# Side-chain preferences at the interface between a minibinder and an MGMT family protein

The starting design was a helical minibinder of 63 residues, modelled against an MGMT family protein. All structures and outcomes described here came from computational prediction and may not reflect real binding.

Target sequence: MVLAERMLEMVRSVPAGRVVSYGDIAAAAGSPSARLAGTVLSALADDSVPWHRVVKADGRFAAHLADTQTALLRAEGVWVEDGRVVPLTRFRHRFDG

Starting binder sequence: QVNFESEEDKENMYKAILVILPNDFKFLLAKGYTEEEALEILAAYLMSDDDGDPEDFEYWLAQ

The two are predicted to dock like this:
Amino acid sequence: MVLAERMLEMVRSVPAGRVVSYGDIAAAAGSPSARLAGTVLSALADDSVPWHRVVKADGRFAAHLADTQTALLRAEGVWVEDGRVVPLTRFRHRFDG
Amino acid sequence: QVNFESEEDKENMYKAILVILPNDFKFLLAKGYTEEEALEILAAYLMSDDDGDPEDFEYWLAQ
Repeated sequence: MVLAERMLEMVRSVPAGRVVSYGDIAAAAGSPSARLAGTVLSALADDSVPWHRVVKADGRFAAHLADTQTALLRAEGVWVEDGRVVPLTRFRHRFDG
Repeated sequence: QVNFESEEDKENMYKAILVILPNDFKFLLAKGYTEEEALEILAAYLMSDDDGDPEDFEYWLAQ
């Protein structure tokens, strides 16, 4: 559970109004697997984990999450167009600086 | 199949698999794979996507 717990903690650290990619979460936790990060969020994230701040590498959302994620991110002031954070670079959070 | 940079990285991945993909692990055991083979297959699945896209494991396996 250490790796999955690290991934959840990295997601919790993303401030409102910022986003990261699944790959960013994986790298910060010490894993090369973006798919593992996505699977961890799907299997283990509860309402306390801001999963809506995690996006694909190009800023797009997973299709089944797109409507909910759009609403949540827009409420935080993030610009969203057609299920994608645009521009991603404006909103991207960097772990540890 | 999957080239881990260290044995520790491999062990961390296998531990994670057993926690978050237990049903896919059991599915592979039911198909006749050994535990080590099932873990190698699931590690390959997790390493095959660089973008976090939730592709169904059984669909991926059938490729």

The binder sat across the target helix running from Ala34 to Leu44. From the binder's first helix, Met13 and Ala16 rested against target Leu36, with Ile20 alongside and Leu21 just beyond. Its third helix, through residues 45 to 48, met target Pro32, Ser33, Arg35 and Leu36. An acidic binder loop followed, reaching target Arg35, Lys56 and Ala57. Each variant was made from the running best, initially this design, and compared with it.

## The first helix and the acidic loop

The first variant combined Asn12Tyr, Leu21Gln and Asp50Ser, and the prediction was a probable loss in affinity. The model could no longer place the binder with confidence. Binder Leu21 had rested on target Thr39, whereas Asn12 had only grazed target Leu3 and Arg6, and Asp50 target Ala34. Exchanging leucine for polar glutamine may have weakened a nonpolar contact, but the substitutions could not be judged separately.

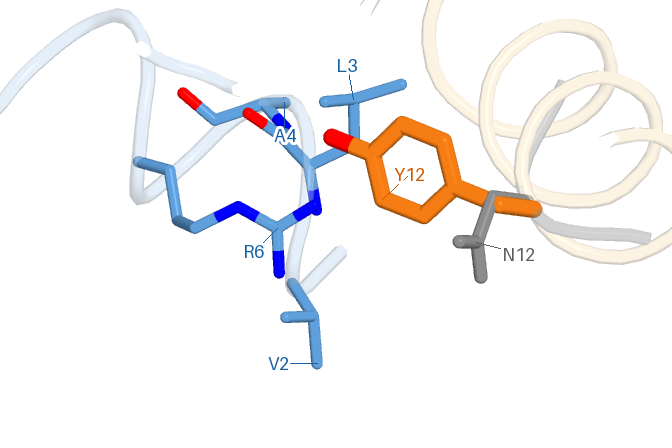
Asn12Tyr, laid onto the earlier design's pose near target Leu3 and Arg6, with the old side chain in gray, the new one in orange and target residues in blue. These views use one predicted model apiece and draw its polar contacts as dashes; the text goes by what most predictions agree on, which may be fewer bonds.

Ile20Lys was predicted to underperform the running best by a wide margin, and it yielded no reliable pose. Binder Ile20 had lain against target Leu36, Thr39, Val40, Ala43 and Leu44. This largely nonpolar patch offered nothing to compensate a charged amine, which probably made lysine costly to bury.

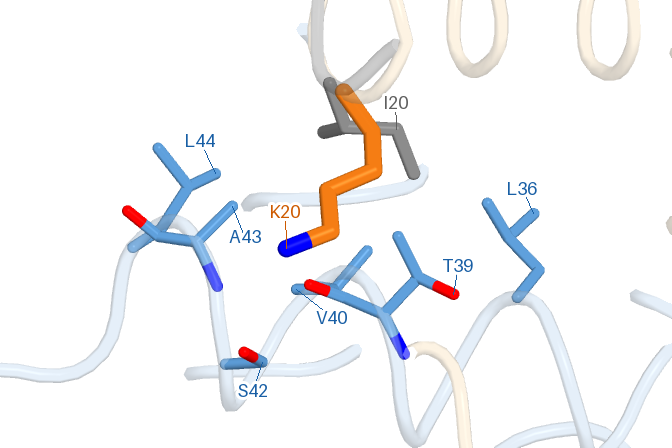
Ile20Lys, laid onto the earlier design's pose among target Leu36, Thr39, Val40, Ala43 and Leu44.

With Asp49Val and Asp51Gly, modelled engagement of the target waned, and the binder's position became uncertain. Binder Asp49 had formed a salt bridge with target Arg35, while Asp51 had lain against target Lys56 and hydrogen-bonded to the backbone of Ala57. Removing both carboxylates plausibly left the loop less suited to this basic surface, although either loss could have dominated.

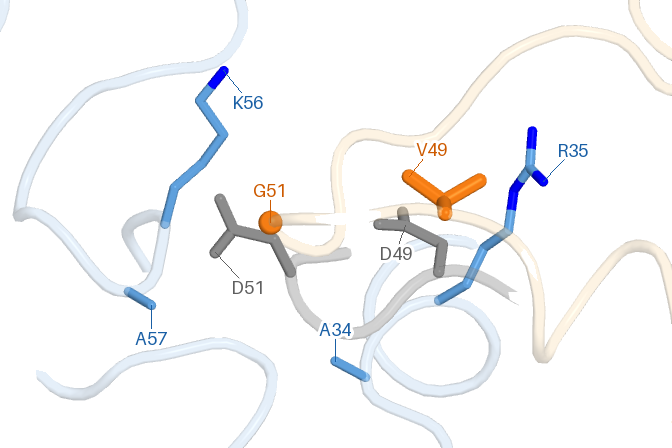
Asp49Val and Asp51Gly beside target Arg35, Lys56 and Ala57.

## The Pro32 loop and the adjoining helix

The binder with Met47Trp was a far weaker predicted hit than the running best. Methionine, in the third helix, had rested on target Pro32, and with tryptophan no dependable complex emerged. A flexible methionine can mould itself to a proline ring, whereas the large, rigid indole may not have fitted.

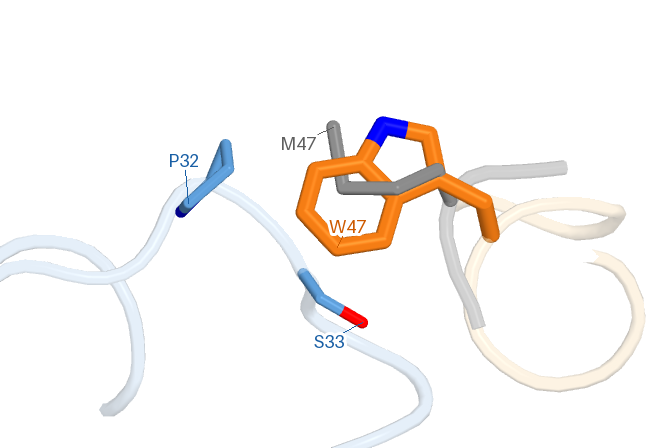
Met47Trp next to target Pro32 and Ser33.

The complex with Ile20Val was predicted to bind far more tightly, and this variant became the running best. Valine kept the contacts with target Thr39, Val40, Ala43 and Leu44 but no longer reached Leu36. Elsewhere, binder Asp53 came to rest on target Ala62. The contacts alone did not explain so large a gain. One reading was that a nonpolar side chain shorter by one carbon let the first helix seat more comfortably.

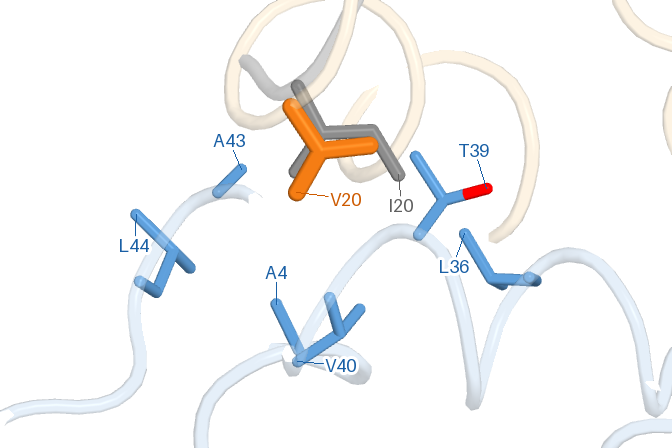
Ile20Val among target Leu36, Thr39, Val40, Ala43 and Leu44.

For Leu46Trp, Met47Asp and Glu55Leu together, the model pointed to a large loss in affinity and settled on no convincing pose. Binder Leu46 had lain against target Arg35 and Leu36, Met47 against Pro32 and Ser33, and Glu55 had formed a salt bridge with Arg35. The variant added bulk at the first site, put a charge at the second and removed one from the third. Any of these could have been disruptive.

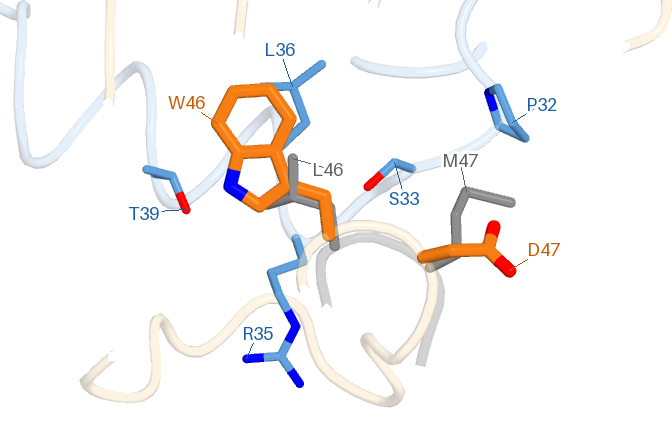
Leu46Trp and Met47Asp facing target Pro32, Ser33, Arg35 and Leu36.

Met47Asn alone was expected to underperform the running best. Where methionine had fitted against target Pro32 and Ser33, the shorter, polar asparagine only skimmed them. Taken with the tryptophan result, this suggested that the position needed nonpolar reach without rigid bulk.

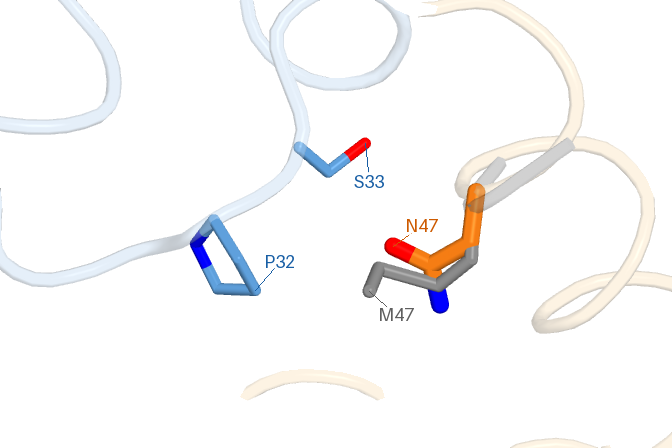
Met47Asn next to target Pro32 and Ser33.

## Around target Arg35

Predicted engagement by the variant with Tyr45Phe and Gly52Ser declined. Phenylalanine preserved both the packing and the backbone hydrogen bond that binder Tyr45 had made with target Arg35. Gly52 had lightly brushed target Tyr22, Ala34, Arg35 and Gly38, but serine made no lasting contact. Binder Asp53 also lost its packing on target Lys56 and Ala62, and Glu55 its salt bridge with Arg35. Glycine permits backbone angles that other residues disfavor, so serine may have reshaped the loop, though a role for the missing tyrosine hydroxyl was not excluded.

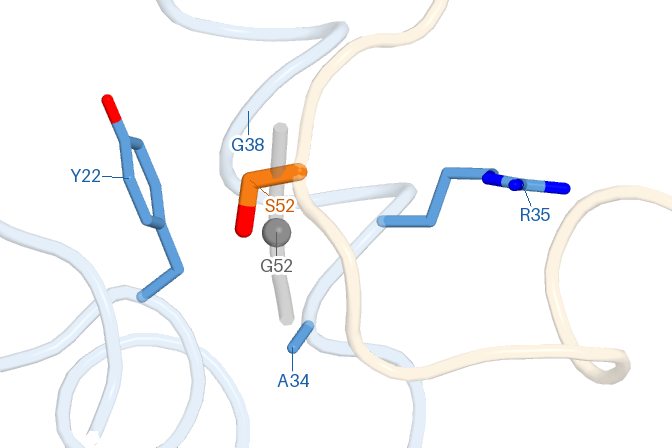
Gly52Ser near target Tyr22, Ala34, Arg35 and Gly38.

The binder with Asp50Gln was computed to be a comparable hit to the running best and was not retained. Aspartate had only grazed target Ala34, and glutamine touched Ala34 and Pro32 just as lightly. This loop position appeared to be peripheral, with little need for its charge.

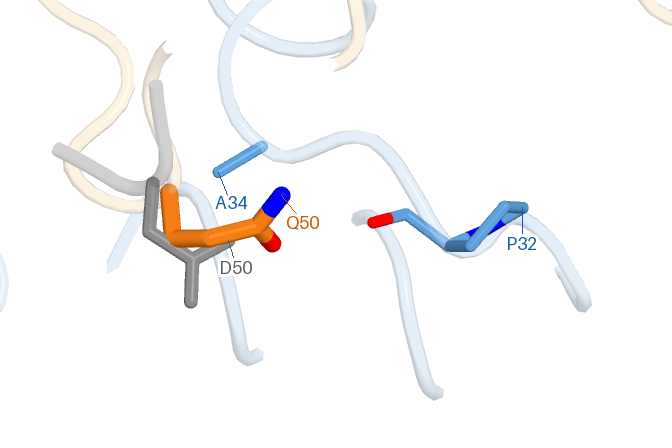
Asp50Gln near target Pro32 and Ala34.

The Leu46Gln complex was predicted to bind far less tightly than the running best. Glutamine nevertheless kept the backbone hydrogen bond to target Ser33 and the packing on Arg35 and Leu36, and it added hydrogen bonds to Thr39 and the backbone of Leu36. Binder Asn12 also gained contact with target Leu3. The contacts therefore did not account for the decline. An amide must shed water to enter an interface, and its new bonds may have repaid neither that cost nor the loss of leucine's hydrophobic surface.

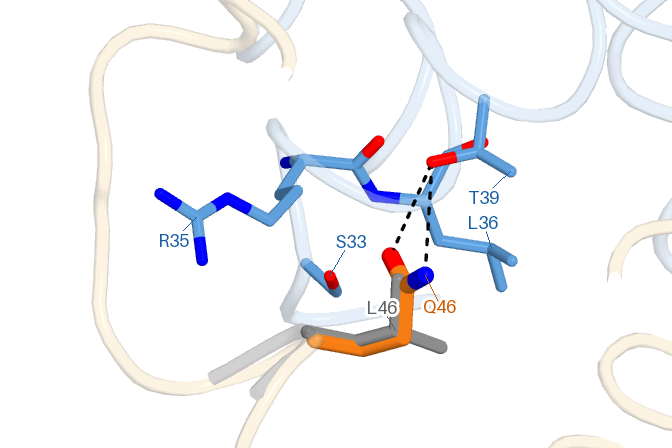
Leu46Gln among target Ser33, Arg35, Leu36 and Thr39.

Asp53Glu with Pro54Ala probably made no real difference to predicted affinity, and the pair was set aside. Glutamate kept the salt bridge with target Lys56 and the packing on Lys56 and Ala62, and gained a backbone hydrogen bond to Arg35. Alanine, like proline, only brushed target Gly38 and Thr39, now also grazing Ser42. The loop seemed to tolerate both a longer acid and the removal of the proline ring.

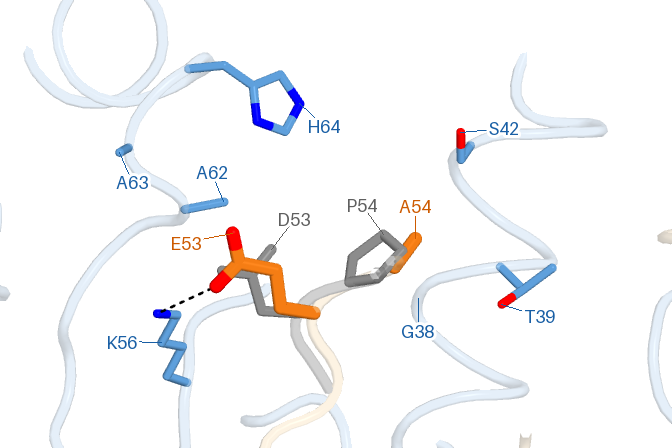
Asp53Glu and Pro54Ala near target Gly38, Thr39, Ser42, Lys56 and Ala62.

## The rim of the interface

The set Asp9Glu, Val19Ile and Glu36Asp outperformed the running best in the prediction and replaced it. In the binder's first helix, Glu9 reached target Pro32, where the shorter aspartate had made no stable contact. Ile19 lay on target Leu44, as valine had by this stage, and binder residue 36, in the third helix, stayed clear of the target. Binder Met13 also gained contact with Pro32, while Asp53 acquired a backbone hydrogen bond to Arg35 and left Ala62. Fuller coverage of Pro32 was a plausible cause, but no substitution was tested alone.

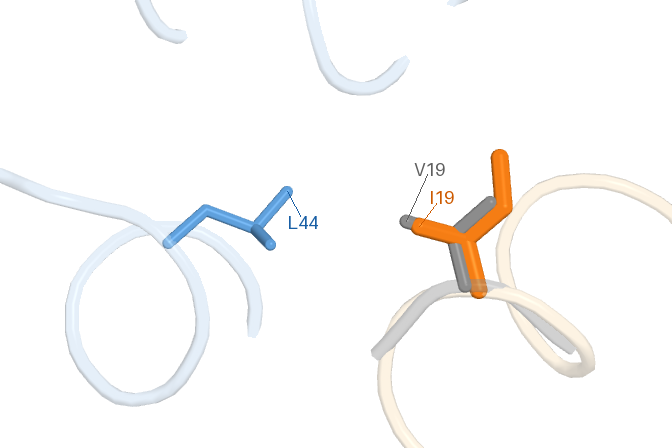
Val19Ile beside target Leu44.

With Asn12Asp and Pro54Leu, modelled engagement intensified, and both were carried forward in the running best. Binder residue 12, by now resting on target Leu3, kept that contact and formed a salt bridge with Arg6. Pro54 had been only grazing target Ala62 and His64, whereas leucine settled onto Gly38 and Thr39. Binder Asp51 additionally packed against target Ala57. The new charge pair and the leucine, covering helix surface left open by a glycine, could each have contributed.

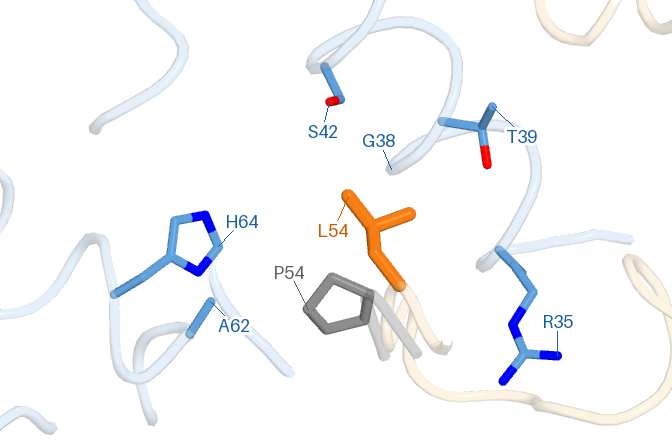
Pro54Leu near target Gly38, Thr39, Ala62 and His64.

The binder with Glu5Ala, Lys15Glu and Asp53Gly was a predicted hit comparable to the running best, which stayed in place. Binder residue 5 remained away from the target, while Glu15 gained a contact with target Val2 that lysine had lacked. Gly53 kept the backbone hydrogen bond to target Arg35 but gave up the salt bridge with Lys56, and binder Leu54 lost touch with Thr39. These changes were either minor or offset one another.

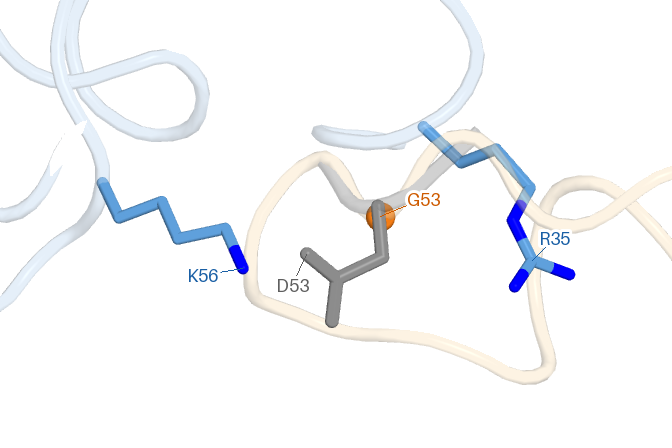
Asp53Gly, from the combined variant, beside target Arg35 and Lys56.

With Asp53Gly alone, the complex was expected to bind about as tightly as the running best, and the substitution was not kept. Again the backbone bond to target Arg35 survived and the salt bridge with Lys56 disappeared. That bridge evidently added little in the model, perhaps because water competes well for charges at the edge of an interface.

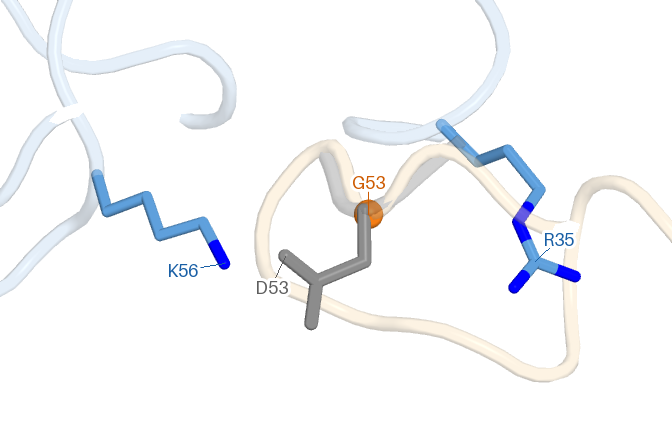
Asp53Gly on its own beside target Arg35 and Lys56.

## The face of the target helix

For Ala16Phe, Gly52Trp and Trp60Glu, the prediction was a large loss in affinity, with no trustworthy placement of the binder. Binder Ala16 had sat against target Leu36 and Gly52 close to Ala34, Arg35 and Gly38, so aromatic rings at either site may have collided with the helix. Trp60, in the binder's fourth helix, had only skimmed target Arg35, but might have supported the binder's own fold. These explanations could not be separated.

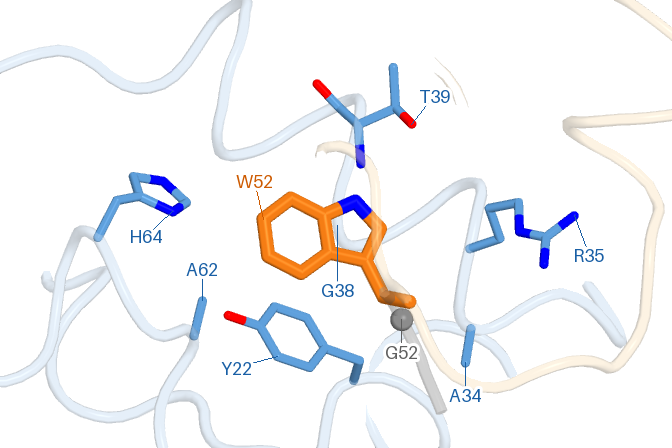
Gly52Trp near target Tyr22, Ala34, Arg35, Gly38 and Thr39.

The set Val20Ile, Leu21Arg and Asp49Glu was predicted to fall far short of the running best, and its pose was unresolved. It restored the isoleucine that had fared much worse than valine on the patch around target Val40. It also put a charge where binder Leu21 had rested on target Thr39, and lengthened the acid lying against Arg35. Since the starting design had docked with Ile20, the reversal was probably not the whole explanation.

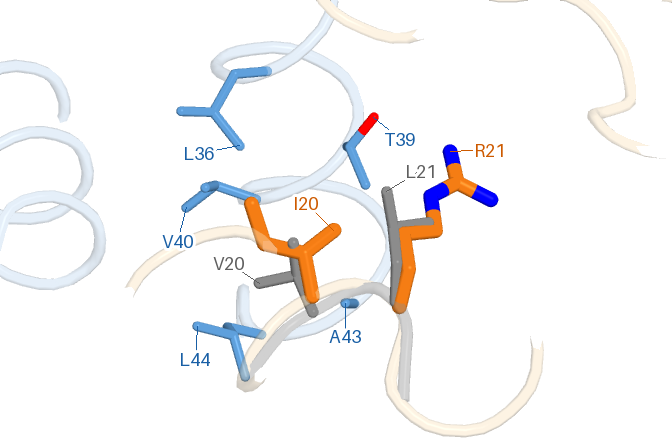
Val20Ile and Leu21Arg, laid onto the earlier design's pose beside target Leu36, Thr39, Val40, Ala43 and Leu44.

## The interface as a whole

The best design overall carried Asp9Glu, Asn12Asp, Val19Ile, Ile20Val, Glu36Asp and Pro54Leu. It was predicted to bind far better than the starting design, with a confidently modelled interface.

Final binder sequence: QVNFESEEEKEDMYKAILIVLPNDFKFLLAKGYTEDEALEILAAYLMSDDDGDLEDFEYWLAQ

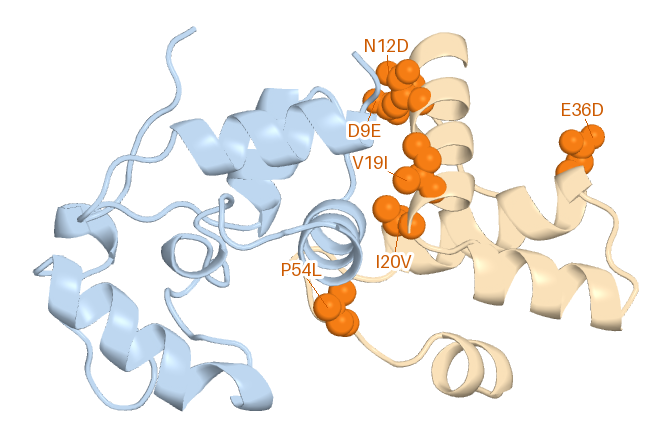
The whole final complex, with the target in pale blue, the binder in pale orange and side chains that differ from the start as orange spheres.

The predictions favored nonpolar side chains of modest size against the target helix and the loop before it. The clearest evidence came from single substitutions: valine at binder position 20 for the patch around target Val40, leucine at 46 against Arg35 and Leu36, and methionine at 47 on Pro32. With less certainty, the predictions supported keeping Ala16, Leu21 and Gly52, and adopting Glu9 by target Pro32, Asp12 opposite Arg6 and Leu54 over Gly38 and Thr39.

Target Arg35 remained the polar centre of the site, held by the binder's Tyr45 and Asp53 backbones, Ser48, Asp49 and a salt bridge from Glu55. Variants lacking the acids at 49 and 51, or at 55, fared worse, though always with multiple substitutions, while the charges at 50 and 53 appeared dispensable. The predictions argued against lysine or the larger isoleucine at 20, tryptophan or a short polar side chain at 47, and glutamine at 46, even where it added hydrogen bonds.